Client: A lone tyrosine stands among the polar and aliphatic residues of a helical site on my target, the crAss001_48 related protein from Fusobacterium.

The target: MEHIKRMETELAELEERIQKAQYFLKKELSEPKFTDEIQRMELSCQIEYMINYARILKDRITYDTKKLNV

The starting nanobody: QVQLQESGGGLVQAGGSLRLSCAASGSIDDLNSMGWYRQAPGKEREFVATIAWGGITTYADSVKGRFTISRDNAKNTVYLQMNSLKPEDTAVYYCAVSRVYYTDSADDVDYWGQGTQVTVSS

Folding the sequences together gives this model.
Amino acid sequence: MEHIKRMETELAELEERIQKAQYFLKKELSEPKFTDEIQRMELSCQIEYMINYARILKDRITYDTKKLNV
Amino acid sequence: QVQLQESGGGLVQAGGSLRLSCAASGSIDDLNSMGWYRQAPGKEREFVATIAWGGITTYADSVKGRFTISRDNAKNTVYLQMNSLKPEDTAVYYCAVSRVYYTDSADDVDYWGQGTQVTVSS
């Protein structure tokens, strides 16, 4: 139970970071103020890894929750 | 592959309220945000509101303070509570879902609903 709540908290924090990063990258792609092309490419790659991490956390939360209810 | 079922539109007097619903089904595991766009006759489809999986919301300036988006993750359903409606809110409202977490543009949308008419009379 407590590890599921910890994962839910971690997921919420991760998803907030993903959303803020996508917003920042979208603005910088439209009108660069702080980043060059290499930095934007690296951030884009980082975001993809963060999204994959979030997907796995969702899967683990779902599985562990089902396991407790049966 | 993804089905969107919208409901809740209709006719209402200015100052009134409506609540829209959109349920997503099918291959939805990769979807990370849901939201609403609207299109008035003769205008382009415009962003209204989105909610990311974790509950973070984004609103168009024109609806802030009047509209509230929410999501029931267990039902894969998004709701739009529309209060203090104005005639300018008259449009077809489209449910939208996306693989990205942040969206304020139709270009980010992966699947669209059929649309539901909202008409606000003065």

Consultant: All structures and binding effects here are computed, not measured. Numbering runs sequentially along each chain, without an antibody scheme, and "the template" means the best design so far.

Client: What happens to binding with the nanobody swap Asp108→Gly, in CDR3?

Consultant: It likely stays put. Neither version docks convincingly, so there are no contacts to interpret. The template stands.

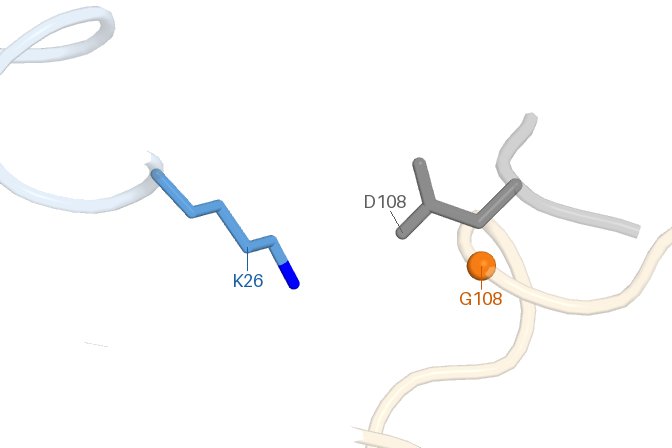
Asp108→Gly with target Lys26, the old side chain gray, the new orange and the target's residues blue. The close-ups each come from a single predicted structure, whose polar contacts are dashed; the text follows the consensus of the predictions, so the two can differ.

Client: Does Asp104→Glu, also in CDR3, strengthen or weaken binding?

Consultant: Neither; predicted binding stays about the same. The longer acid only grazes target Tyr23, and is not kept.

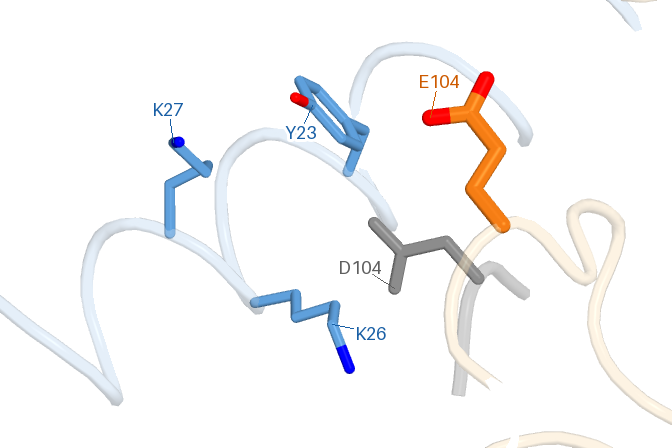
Asp104→Glu with target Tyr23, Lys26 and Lys27.

Client: Does neighboring Ser105→Asp bind less well than the template?

Consultant: No, about as well, by prediction. Asp105 forms a salt bridge with target Lys26, but without evident benefit, so serine stays.

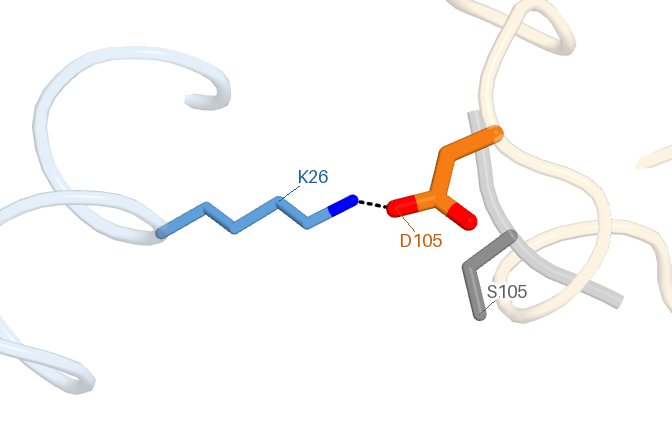
Ser105→Asp with target Lys26.

Client: Compared with the template, does Asp30→Glu in CDR1 improve binding?

Consultant: No, predicted binding is on a par. Neither acid yields a reliable placement, and the template is unchanged.

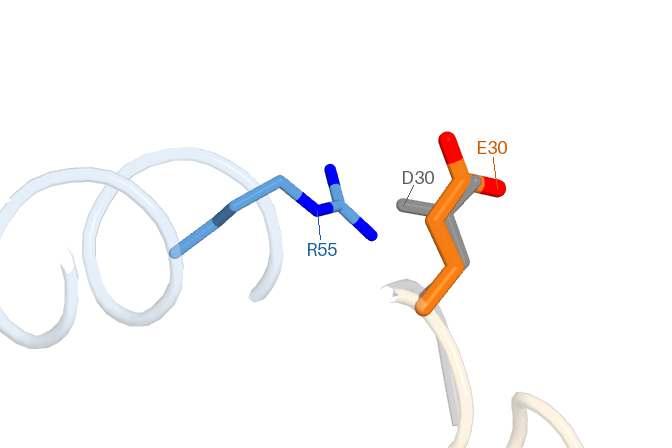
Asp30→Glu with target Arg55.

Client: Does Asp29→Glu + Asp30→Met + Gly54→Ala + Tyr101→Phe tend to improve or spoil binding?

Consultant: It is predicted to improve it, and becomes the template. The nanobody now has a defined pose. In CDR3, Phe101 lies against target Glu15, Ile18, Ile51 and Ala54, a largely nonpolar patch suited to a ring without a hydroxyl, while its backbone hydrogen-bonds to target Gln19 and Gln22.

The nanobody's own Ala54, in CDR2, touches target Ala12 and Glu15, with a backbone hydrogen bond to the latter. In CDR1, Glu29 rests on target Arg55, while Met30 makes no lasting contact. No single swap can take the credit.

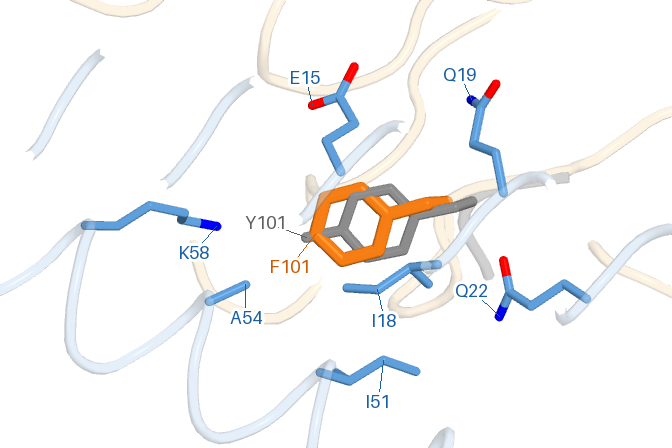
Tyr101→Phe with target Glu15, Ile18, Ile51 and Ala54.

Client: What happens with Ala52→Gly, in CDR2?

Consultant: Binding likely rises greatly, and glycine is kept. Ala52 presses against target Glu15, whereas Gly52 only brushes it and Gln19. Nanobody Gly55 and Ile56 lose their backbone hydrogen bonds to target Glu15, but Val100 gains packing against target Gln22 and Ile51, and Phe101 against target Gln19. Removing the methyl may let CDR3 settle closer.

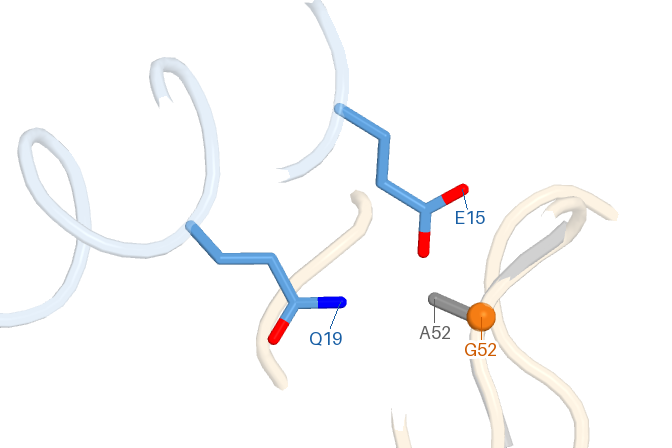
Ala52→Gly with target Glu15 and Gln19.

Client: Does Phe101→Trp strengthen or weaken binding?

Consultant: It is predicted to weaken it sharply, and no dependable pose remains. The double ring is probably too bulky for phenylalanine's seat by target Ile18 and Ile51. Phe101 stays.

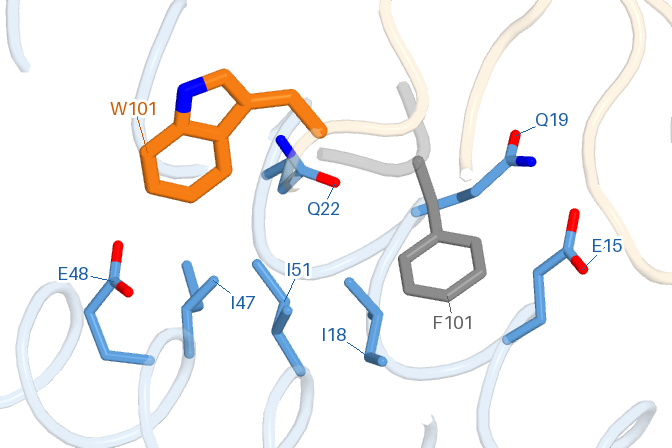
Phe101→Trp laid onto the earlier pose, with target Ile18, Ile47 and Ile51.

Client: Does Glu29→Tyr bind less well than the template?

Consultant: No, it is predicted to bind better, and joins the template. Tyr29 keeps the contact with target Arg55 and adds packing and a hydrogen bond to target Asp59, which could repel a glutamate. That apparently outweighs nanobody Ile56 losing its packing against target Glu15.

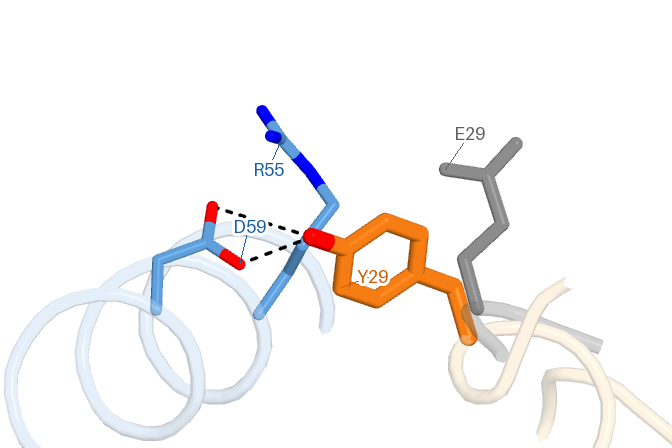
Glu29→Tyr with target Arg55 and Asp59.

Client: Does Tyr29→Ala improve on that template?

Consultant: No, predicted binding declines steeply, and the placement becomes uncertain. A methyl presumably cannot span target Arg55 and Asp59, and it offers no hydrogen bond. Tyr29 stays.

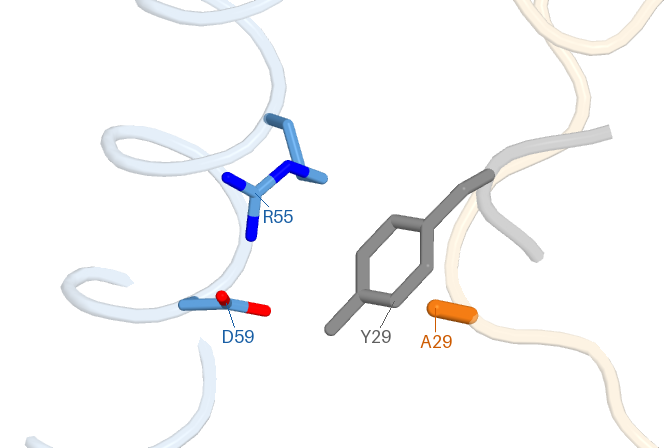
Tyr29→Ala laid onto the earlier pose, with target Arg55 and Asp59.

Client: Does Phe101→Asn improve or spoil binding?

Consultant: It is expected to spoil it badly, and is dropped. The variant has no clear pose; a small polar amide is probably a poor cover for the target's isoleucines.

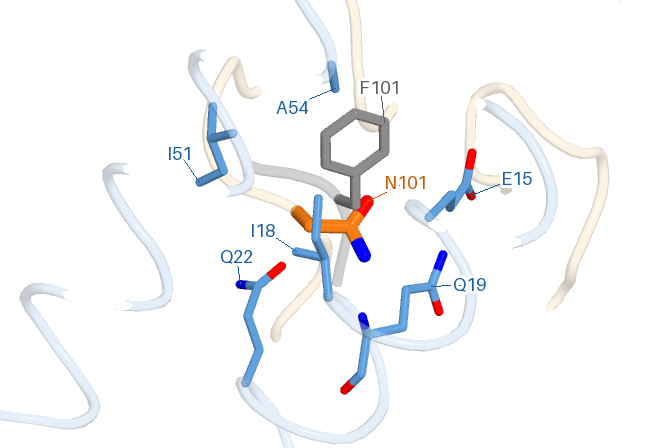
Phe101→Asn laid onto the earlier pose, with target Ile18, Ile51 and Ala54.

Client: What happens in the round with Gly52→Tyr + Ile56→Val + Phe101→Trp + Asp108→Tyr?

Consultant: Binding likely falls a long way, so the template stands. The pose shifts and new contacts appear: Tyr52 hydrogen-bonds to target Gln22, while Trp101 and the Val56 backbone bond to target Glu15. However, the salt bridges from Asp108 to target Lys26 and from Arg99 to target Glu48 vanish, as does Tyr29's packing against target Arg55. The gains seem not to repay the losses, though blame cannot be pinned on one swap.

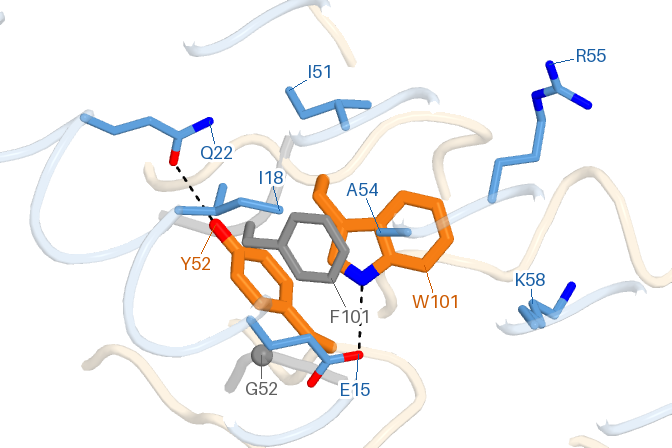
Phe101→Trp + Gly52→Tyr with target Glu15, Gln22, Arg55 and Lys58.

Client: Does Tyr29→Leu + Asp104→Thr + Ser105→Asn + Asp108→Arg strengthen or weaken binding?

Consultant: It is predicted to weaken it severely, leaving no trustworthy pose, and nothing is kept. In the template, both aspartates pair with target Lys26. Removing them and adding a positive charge plausibly hurts, as may losing Tyr29's hydrogen bond.

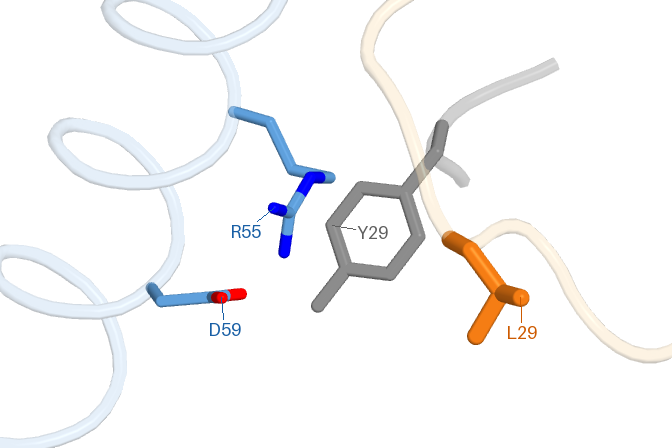
Tyr29→Leu laid onto the earlier pose, with target Arg55 and Asp59.

Client: Does Ala54→Leu + Tyr102→Ile + Asp104→Glu + Ser105→Gln bind less well?

Consultant: Yes, far less well by prediction, so it is discarded. In the template, Tyr102 of CDR3 lies across target Gln19, Gln22, Tyr23 and Lys26. The variant docks differently, with Leu54 against target Cys45, Glu48 and Tyr49, and none of the swapped CDR3 residues holding a contact. Crowding at nanobody position 54 or loss of the ring could contribute.

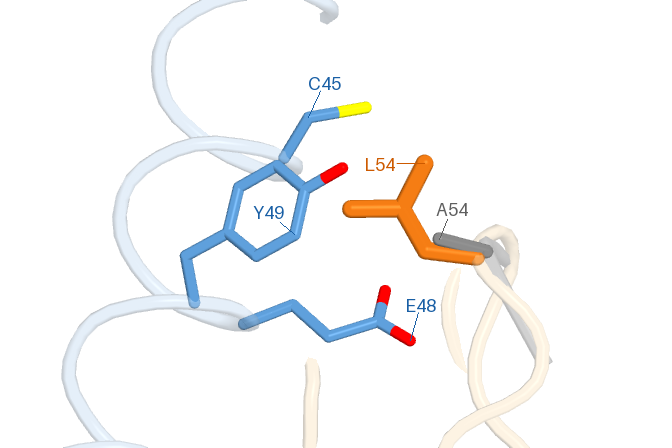
Ala54→Leu with target Cys45, Glu48 and Tyr49, the old binder laid onto the new pose.

Client: Does Asp108→Ile alone improve binding?

Consultant: No, computed binding declines heavily, with no settled pose, and Asp108 stays. Isoleucine cannot form the salt bridge to target Lys26, which suggests that pairing matters. Glycine here may be harmless in the first round because that design has no defined interface to lose.

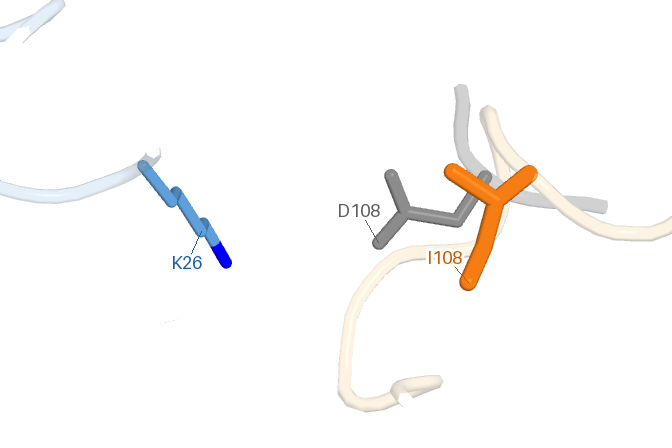
Asp108→Ile with target Lys26.

Client: Does Val100→Leu, in CDR3, improve or spoil binding?

Consultant: It is predicted to improve it, and enters the template. Valine touches target Gln22 and Ile51, while leucine keeps only Gln22, so the contacts do not explain the gain.

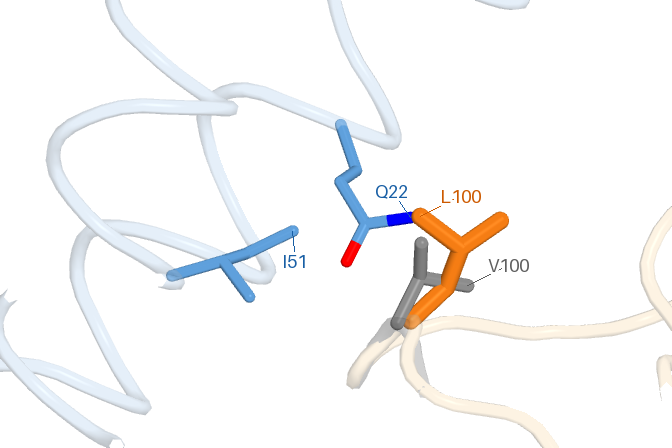
Val100→Leu with target Gln22 and Ile51.

Client: What happens with Ser105→Glu?

Consultant: Binding likely stays put, and serine remains. A glancing contact with target Lys26 becomes a salt bridge, but as with aspartate here, nothing evident is gained. The attraction may merely offset the cost of shedding water.

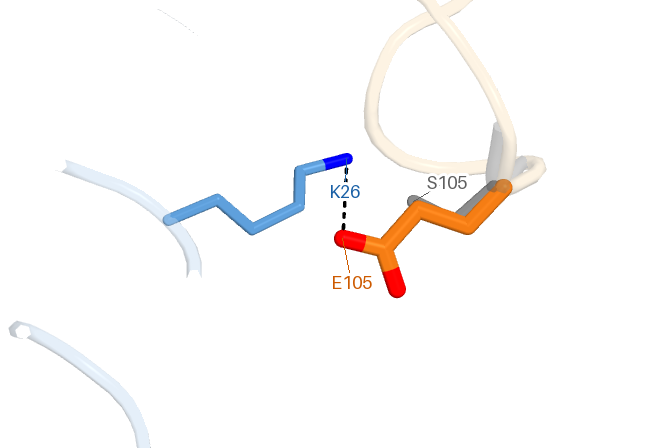
Ser105→Glu with target Lys26.

Client: Does Asn32→Pro + Gly52→Glu + Phe101→Trp + Tyr102→Phe strengthen or weaken binding?

Consultant: It is predicted to weaken it greatly, with no credible docking, so the template holds. Proline cannot replace the hydrogen bond from Asn32, in CDR1, to target Lys58, and Glu52 would put an acid beside target Glu15. Trp101 is already damaging alone, so the others' share is unclear.

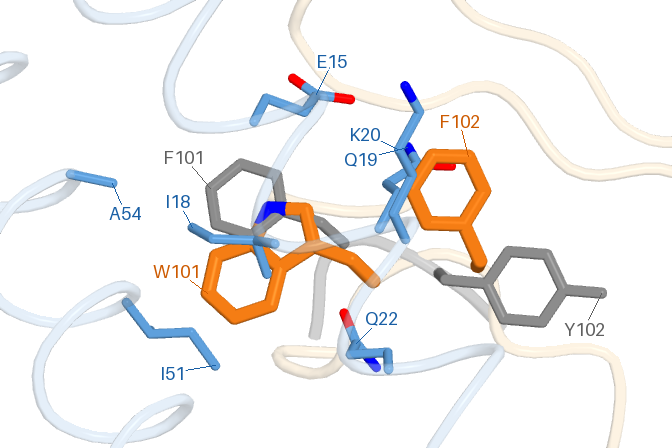
Phe101→Trp + Tyr102→Phe laid onto the earlier pose, with target Ile18, Gln19, Gln22 and Ile51.

Client: Does Phe101→Met bind less well than the template?

Consultant: Yes, modelled binding is much weaker, and Phe101 stays. Methionine preserves the backbone hydrogen bonds and the packing against target Glu15 and Ile18, but loses target Ile51 and Ala54. Spanning both sides of the patch seems important.

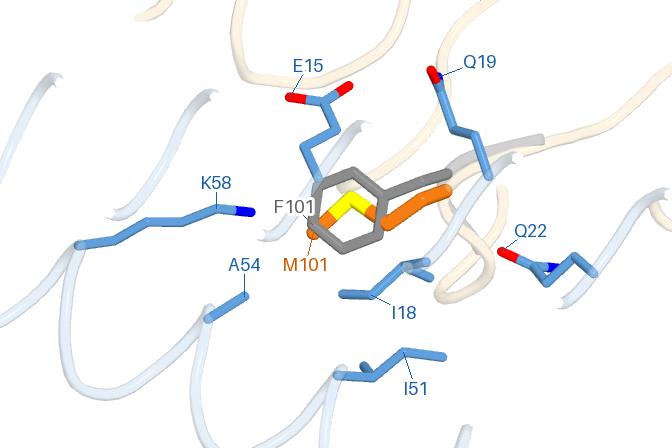
Phe101→Met with target Glu15, Ile18, Ile51 and Ala54.

Client: Which design comes out best overall?

Consultant: The one carrying Asp29→Tyr + Asp30→Met + Ala52→Gly + Gly54→Ala + Val100→Leu + Tyr101→Phe. It is predicted to bind far better than the start, with a confidently modelled interface.

Its sequence: QVQLQESGGGLVQAGGSLRLSCAASGSIYMLNSMGWYRQAPGKEREFVATIGWAGITTYADSVKGRFTISRDNAKNTVYLQMNSLKPEDTAVYYCAVSRLFYTDSADDVDYWGQGTQVTVSS

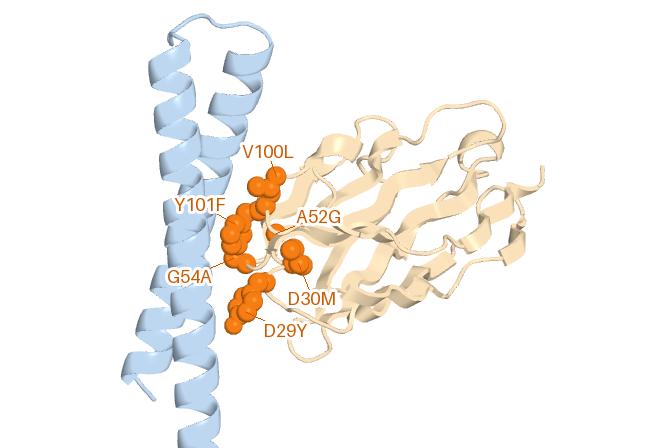
The final complex, target pale blue and binder pale orange, with side chains that differ from the start as orange spheres.

Client: What does this target want from a binder?

Consultant: The predictions favor phenylalanine at 101, bridging target Ile18 and Ile51, flanked by Leu100 and Tyr102 against target Gln22. Around that core, they favor complementary charges: Asp104 and Asp108 for target Lys26, and Arg99 for target Glu48, though only Asp108 is tested alone in a defined pose. In CDR1 they favor tyrosine at 29 for target Arg55 and Asp59, with Asn32 bonding to target Lys58. In CDR2 they favor small residues, Gly52 and Ala54, beside target Glu15.

They argue against tryptophan, asparagine or methionine at 101, trimming Tyr29 to alanine, and removing the charge at 108 once the interface has formed. An extra acid at 105 brings no clear predicted gain.